# Substitutions in a minibinder against a Holliday junction resolvase

Target, a Holliday junction resolvase sequence: MKIVVYGDPAPQGSKSFKGIHGGHAVLAESSKRVAPWRQDVKLAAEGAIEGCGDPGAWVPMDGPLLLVVVFTLPAPLSLPKRRASYPCKLPDLSKLVRSTEDALTAAGVWKDDARVVECRALKTYPVGTLGAHADALRSPGALIRVFPYLG

Starting design, an 86-residue minibinder: SAIERLEELLEELENAEEFDEEIFDKLANVLFAIIQQLNKKAQEKYMKQYMELYKAGENRDFDSVEDFVKKLKKLIKEVKEEKESQ

The two are predicted to dock like this:
Amino acid sequence: MKIVVYGDPAPQGSKSFKGIHGGHAVLAESSKRVAPWRQDVKLAAEGAIEGCGDPGAWVPMDGPLLLVVVFTLPAPLSLPKRRASYPCKLPDLSKLVRSTEDALTAAGVWKDDARVVECRALKTYPVGTLGAHADALRSPGALIRVFPYLG
Amino acid sequence: SAIERLEELLEELENAEEFDEEIFDKLANVLFAIIQQLNKKAQEKYMKQYMELYKAGENRDFDSVEDFVKKLKKLIKEVKEEKESQ
């Protein structure tokens, strides 16, 4: 199954220090960002499932699975004009995969993300940046492909 | 039905002036869903053929669009016949 999602990819389980107010540290969880991202992934996956026709035409995948995902992240305002640029900073790639897998499970793409035996994931800047991956989107989001793992 | 949706997408793919990746992606999703409805023996047989055609379509690894669509139609016909026989 191939799913294209637009939105701001967000990591699972990240926290951010926001400052001190009234003598207490204030932490803002990146969960505020992860909930919208998971909703965007879930809605796109449900749309792909609905696009298969009849209600219940899609049976959640239950075999060993291969997950392939390309995350397109927002480009910084300034990038080198003569060198390829890669998102080698937060968010961590593995945490982006984690939040995305949770949303795919909630959408009913597969029975359980534990079925994934191989994951191929990368982060890239959008189409038009020097060094953008061939599967980069023109705006932030993810290109997601799920296959049976054929050993 | 999923079969009716598959046939609509196949017609759209055939009528496009050139190979339309968005139509192919949608068709591939529907075909995958139908293959999953088959018994396990049939799933194993047709999923292997599906994966070969999917990779060819994604990589434009075919001699011509017409030859690729002919192979795709053959797989679709076999999958439909298998589903009707179950």

The target's site centers on strands carrying Met1, Lys2 and Arg145 through Pro148. Beside them lies a stretch of helix and loop that includes Cys52, Asp54, Trp58 and Met61. The binder meets this surface mainly with its second and third helices.

All structures and binding effects here are computed, and none has been checked by experiment. Each trial is built on and compared with the working design, the best one so far.

## Trial 1: Glu58→Phe

Glu58→Phe comes out behind in the prediction. On the binder's third helix, glutamate forms salt bridges with the target's Lys2 and Arg145. Phenylalanine rests against Arg145 but cannot pair with either charge, which probably explains the loss. Glu58 stays.

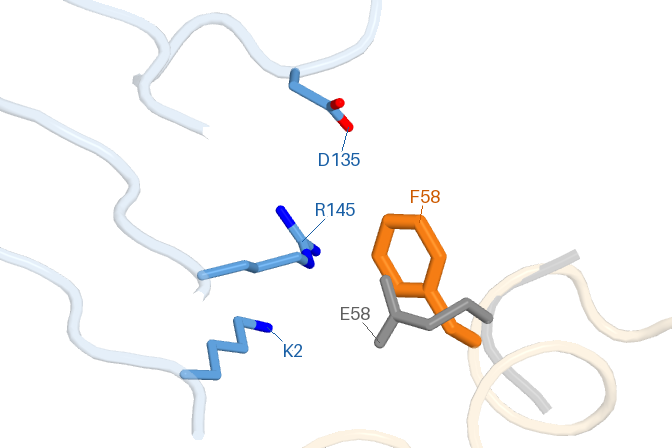
Glu58→Phe near the target's Lys2, Asp135 and Arg145, with the old side chain gray, the new one orange and target residues blue. Only one of the repeated predictions is pictured each time, with dashes for its possible hydrogen bonds; a bond that most other predictions lack is treated as absent in the text.

## Trial 2: Gln36→Ile

With Gln36→Ile, computed binding goes up sharply. This second-helix position trades a hydrogen bond to the backbone of the target's Val59 for packing against its Trp58. The binder's Phe32 also gains contact with the target's Met1 and Phe147. A branched hydrocarbon suits an aromatic neighbor and may help the helix settle. Ile36 joins the working design.

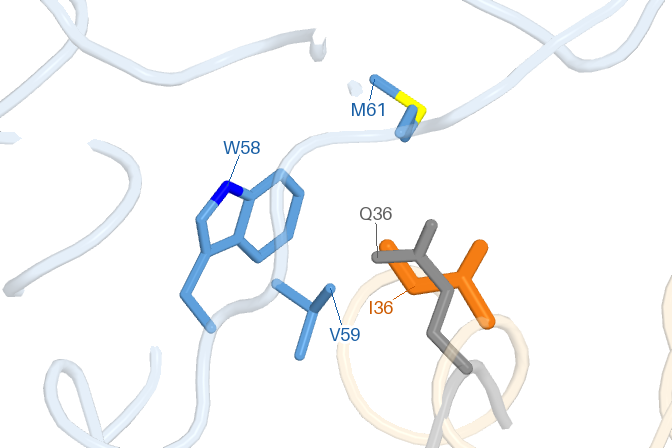
Gln36→Ile beside the target's Trp58, Val59 and Met61.

## Trial 3: Val30→Arg + Ile36→Val

Val30→Arg + Ile36→Val is predicted to destabilize the complex badly. Both sit on the binder's second helix. Arginine keeps valine's contact with the target's Cys52 and hydrogen-bonds to its Gly51 backbone, while the shorter Val36 still reaches the target's Trp58. The binder's Asn29, however, loses its packing on the target's Met1. Crowding or thinner packing could be responsible, and neither substitution is kept.

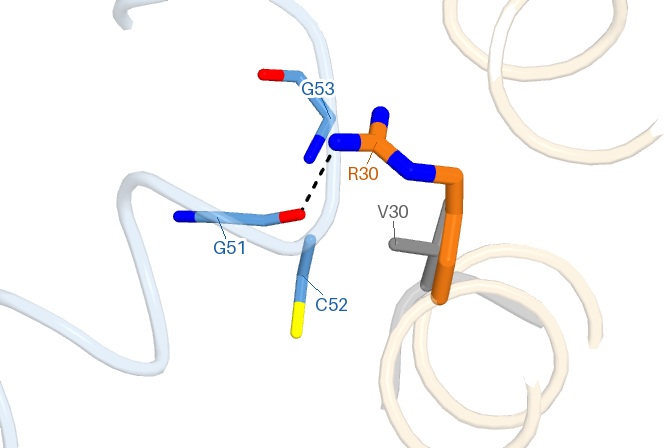
Val30→Arg beside the target's Gly51, Cys52 and Gly53.

## Trial 4: Val30→Phe + Tyr54→Arg

Val30→Phe + Tyr54→Arg is expected to hurt. Phenylalanine spreads across the target's Gly51, Cys52 and Gly53. On the binder's third helix, Tyr54 lies against the target's Arg145 and Phe147 and hydrogen-bonds to the former. Arginine gives this up and brings a positive charge near the target's Lys2. Repulsion is plausible, though the paired test cannot assign blame. Both are dropped.

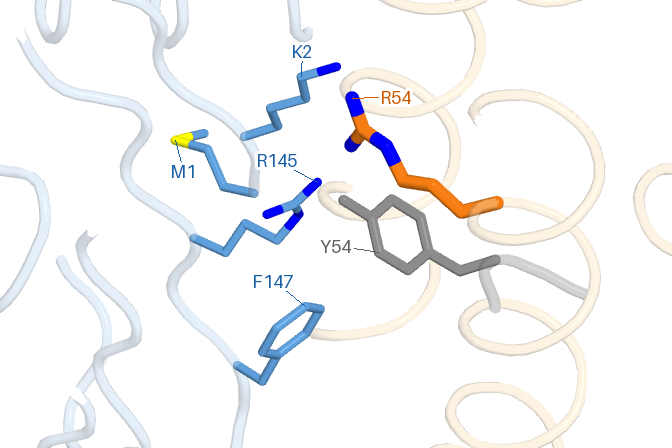
Tyr54→Arg near the target's Lys2, Arg145 and Phe147.

## Trial 5: Val30→Leu + Ala33→Val

Computed binding falls steeply with Val30→Leu + Ala33→Val. Both positions still touch the target's Cys52, and position 33 still touches its Trp58, so the contacts offer no explanation. One possibility is that this face of the binder's helix has little room for added bulk. The working design stands.

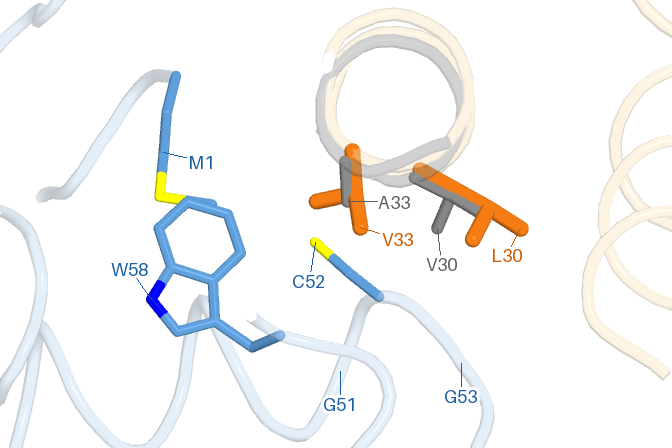
Val30→Leu + Ala33→Val near the target's Cys52 and Trp58.

## Trial 6: Ile36→Arg + Gln37→Lys

Ile36→Arg + Gln37→Lys leaves predicted binding about level. Arginine's long stem keeps isoleucine's contact with the target's Trp58 and reaches its Met61, and the residue hydrogen-bonds to the target's Val59 backbone. Lysine swaps glutamine's packing on the target's Ala57 for a salt bridge with its Asp54. Meanwhile, the binder's Phe32 loses touch with the target's Phe147. Gains and losses may cancel, and the pair is not adopted.

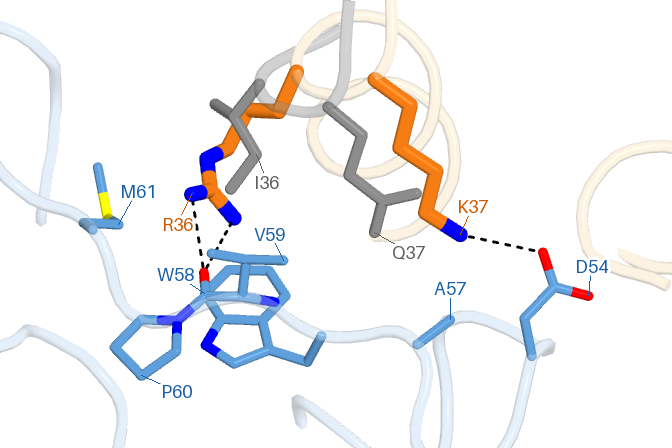
Ile36→Arg + Gln37→Lys near the target's Asp54, Trp58, Val59 and Met61.

## Trial 7: Ala33→Pro + Ile36→Lys

Ala33→Pro + Ile36→Lys comes out far behind in the prediction. Both original residues lie against the target's Trp58, but the variant cannot be placed reliably, so its contacts are unknown. Proline lacks the backbone NH that a helix needs, making it a reasonable but unproven suspect. Neither is retained.

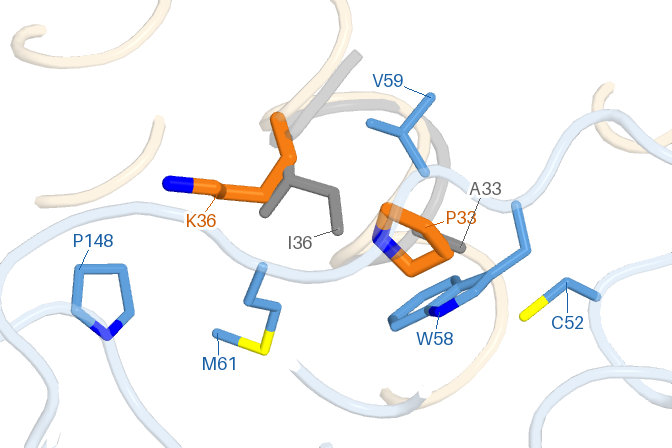
Ala33→Pro + Ile36→Lys with the target's Cys52, Trp58 and Met61.

## Trial 8: Glu58→Trp

Glu58→Trp is expected to hurt a great deal. Tryptophan touches the target's Arg145 and Asp135 and hydrogen-bonds to the latter, but the salt bridges to the target's Lys2 and Arg145 disappear. As with phenylalanine, a ring seems a poor replacement for negative charge. Glu58 remains.

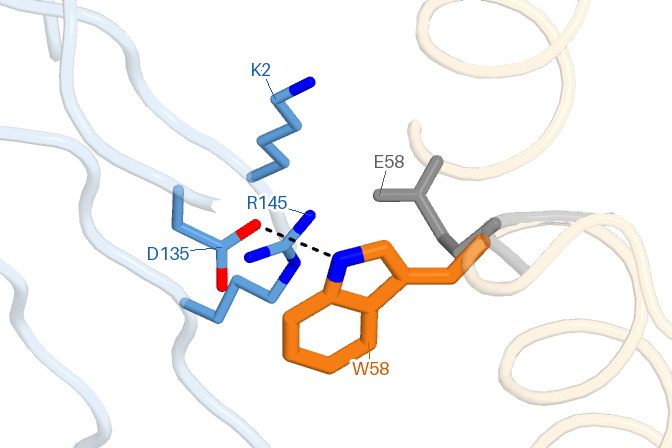
Glu58→Trp among the target's Lys2, Asp135 and Arg145.

## Trial 9: Asp25→Met + Tyr54→Phe

Asp25→Met + Tyr54→Phe is predicted to destabilize the complex. On the binder's second helix, methionine still touches the target's Lys2 but forfeits aspartate's salt bridge to it. Phenylalanine, lacking tyrosine's hydroxyl, loses the hydrogen bond to the target's Arg145 and packs on Lys2 instead of Arg145 and Phe147. Either loss could matter, and both substitutions are discarded.

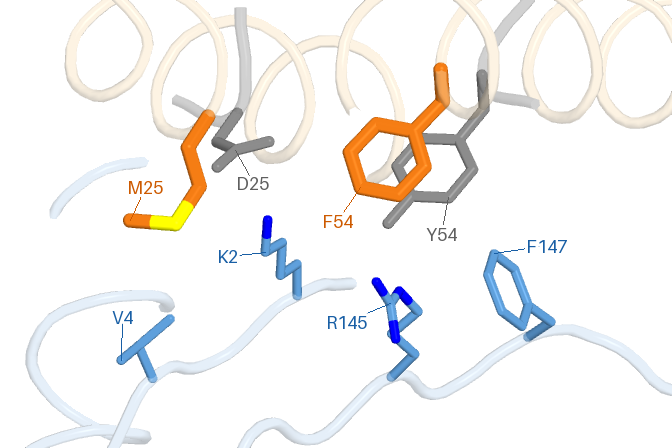
Asp25→Met + Tyr54→Phe near the target's Lys2, Arg145 and Phe147.

## Trial 10: Asn29→Trp + Glu58→Asp

Computed binding goes far down with Asn29→Trp + Glu58→Asp. The binder's Asn29 nestles against the target's Met1 and Lys2, hydrogen-bonding to the Lys2 backbone. The variant yields no trustworthy arrangement to inspect. Aspartate preserves the charge at position 58, so the bulky tryptophan seems the likelier problem. The pair is set aside.

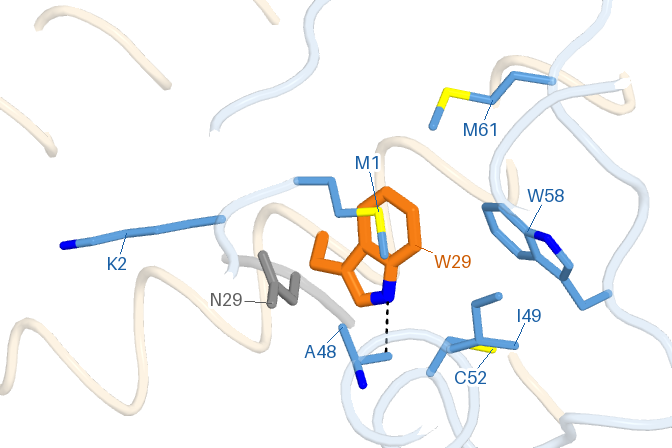
Asn29→Trp near the target's Met1, Lys2 and Cys52.

## Trial 11: Ala2→Tyr + Val30→Ala

Ala2→Tyr + Val30→Ala comes out ahead in the prediction. On the binder's first helix, Ala2 only grazes the target. Tyrosine packs against the target's Cys52, Asp54 and Ala57 and hydrogen-bonds to the backbone of its Asp54 and Trp58. Ala30 largely withdraws from Cys52, while the binder's Arg5 gains a hydrogen bond to the target's Gly51 backbone. The smaller residue may make room for the larger, though their contributions are not separated. Both enter the working design.

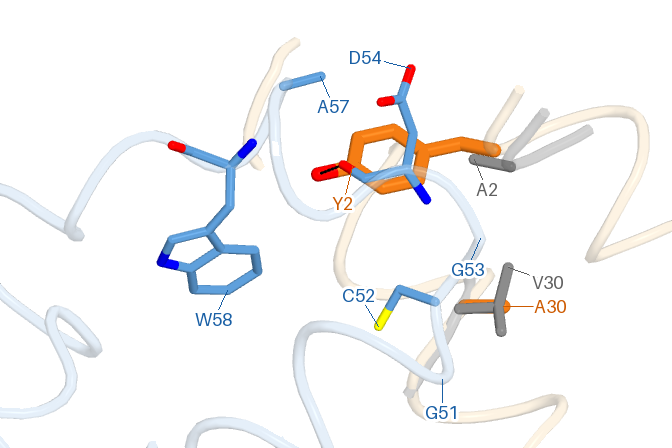
Ala2→Tyr + Val30→Ala near the target's Cys52, Asp54, Ala57 and Trp58.

## Trial 12: Phe32→Gln + Gln37→Asn

Phe32→Gln + Gln37→Asn is predicted to stabilize the complex. The binder's Phe32 packs among the target's Met1, Met61, Phe147 and Pro148. Glutamine instead hydrogen-bonds to the backbone of the target's Met1 and Val146, where its amide appears to suit the strands' available polar groups. The binder's Ile36 and Tyr50 gain contact with the target's Pro148 and Phe147, respectively. Position 37 hardly meets the target either way, which points toward Gln32 without proving it. Both are carried forward.

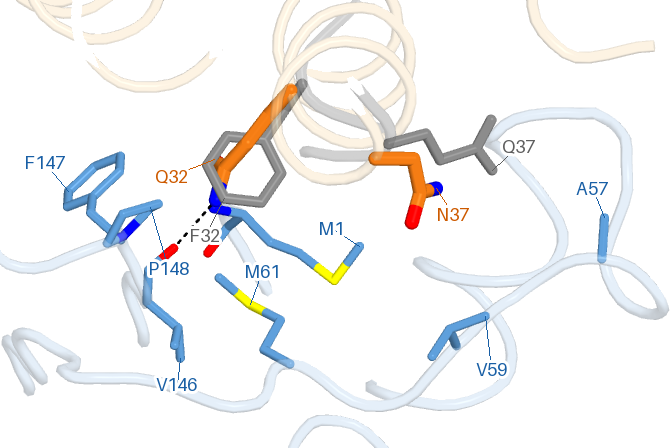
Phe32→Gln + Gln37→Asn near the target's Met1, Val59, Val146 and Phe147.

## Trial 13: Ser1→Gly

Ser1→Gly makes no appreciable difference to computed binding. Either residue at the binder's tip merely brushes the target's Gly53 and Asp54, so there seems little to gain or lose. Ser1 stays.

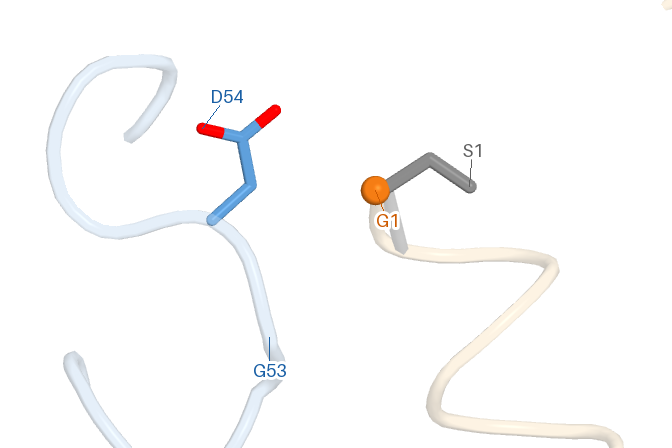
Ser1→Gly beside the target's Gly53 and Asp54.

## Trial 14: Glu58→Asp

Glu58→Asp, now alone, is essentially neutral in the prediction. The shorter acid keeps the salt bridges to the target's Lys2 and Arg145, although it sits near the like-charged target residue Asp135. Charge appears to matter more than length here, which strengthens the suspicion of Trp29 in trial 10. The working design keeps glutamate.

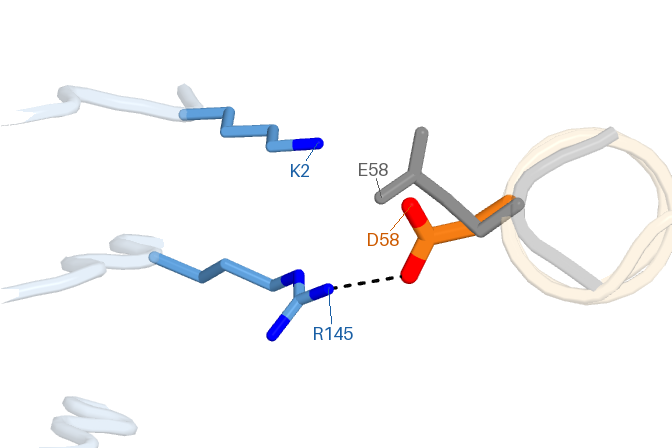
Glu58→Asp facing the target's Lys2 and Arg145.

## Trial 15: Tyr2→Ser + Met51→Leu

With Tyr2→Ser + Met51→Leu, computed binding goes down. Serine loses tyrosine's hydrogen bonds and scarcely reaches the target's Cys52, and the binder's Ile36 slips off the target's Trp58. On the third helix, leucine packs on the target's Phe147 as methionine does. Losing tyrosine is thus the likelier cause. Neither is kept.

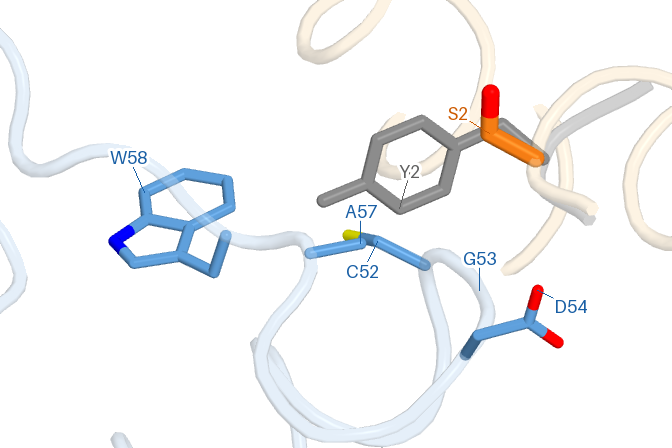
Tyr2→Ser near the target's Cys52, Asp54, Ala57 and Trp58.

## Trial 16: Asn29→Asp

Asn29→Asp is expected to hurt. Aspartate still packs on the target's Met1 and hydrogen-bonds to its Lys2 backbone, so the contacts do not account for the drop. Partly burying a charge may cost more than burying a neutral amide. Asn29 is retained.

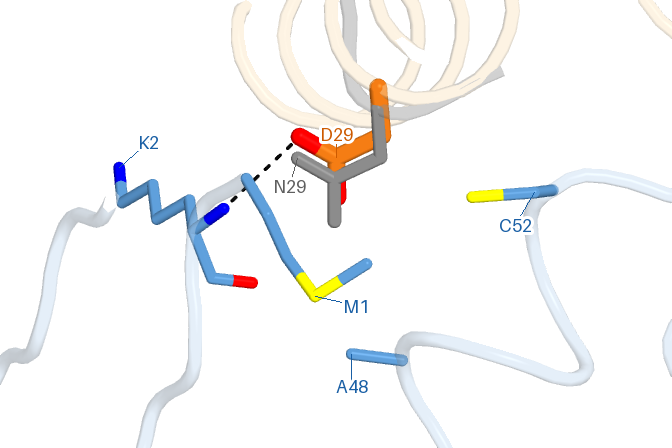
Asn29→Asp beside the target's Met1 and Lys2.

## Trial 17: Gln32→Arg

Gln32→Arg is predicted to destabilize the complex severely. Glutamine hydrogen-bonds to the backbone of the target's Met1 and Val146, whereas the variant has no dependable modeled placement. Arginine is probably too long, or too costly to bury, among the nonpolar side chains there. Gln32 stays.

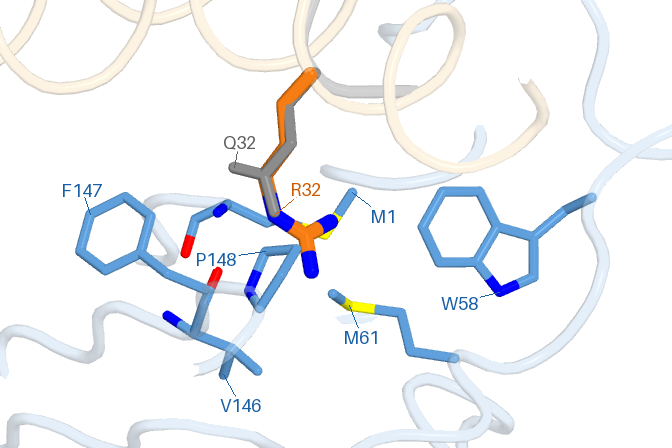
Gln32→Arg, with the variant laid onto the earlier design's pose, near the target's Met1, Val146 and Phe147.

## The final design

The best design comes from trial 12 and carries Ala2→Tyr + Val30→Ala + Phe32→Gln + Gln36→Ile + Gln37→Asn. It finishes far ahead of the start in the prediction, with a confidently modeled interface.

Final sequence: SYIERLEELLEELENAEEFDEEIFDKLANALQAIIINLNKKAQEKYMKQYMELYKAGENRDFDSVEDFVKKLKKLIKEVKEEKESQ

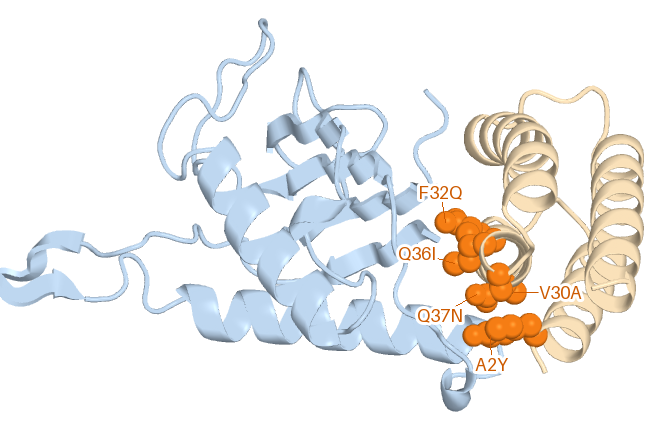
The whole final complex, with the target pale blue, the binder pale orange and side chains that differ from the start as orange spheres.

## What this target wants from a binder

The predictions favor an acid at binder position 58, facing the target's Lys2 and Arg145. The binder's Asp25 and Tyr54 serve the same positive patch, though they were changed only in pairs. Neutral amides at binder positions 29 and 32 suit the target's strand backbone.

Nonpolar packing surrounds these bonds. The binder's Ile36 covers the target's Trp58, Met61 and Pro148, while its Met47, Tyr50 and Met51 line the target's Phe147, Pro148 and Leu150. Near the target's Cys52, the predictions favor tyrosine at binder position 2 together with small residues at 30 and 33.

They argue against aromatic rings at binder position 58, aspartate at 29 and arginine at 32. Less certainly, since the evidence comes from paired substitutions, they also discourage extra bulk at 29, 30 and 33, proline at 33 and positive charge at 54.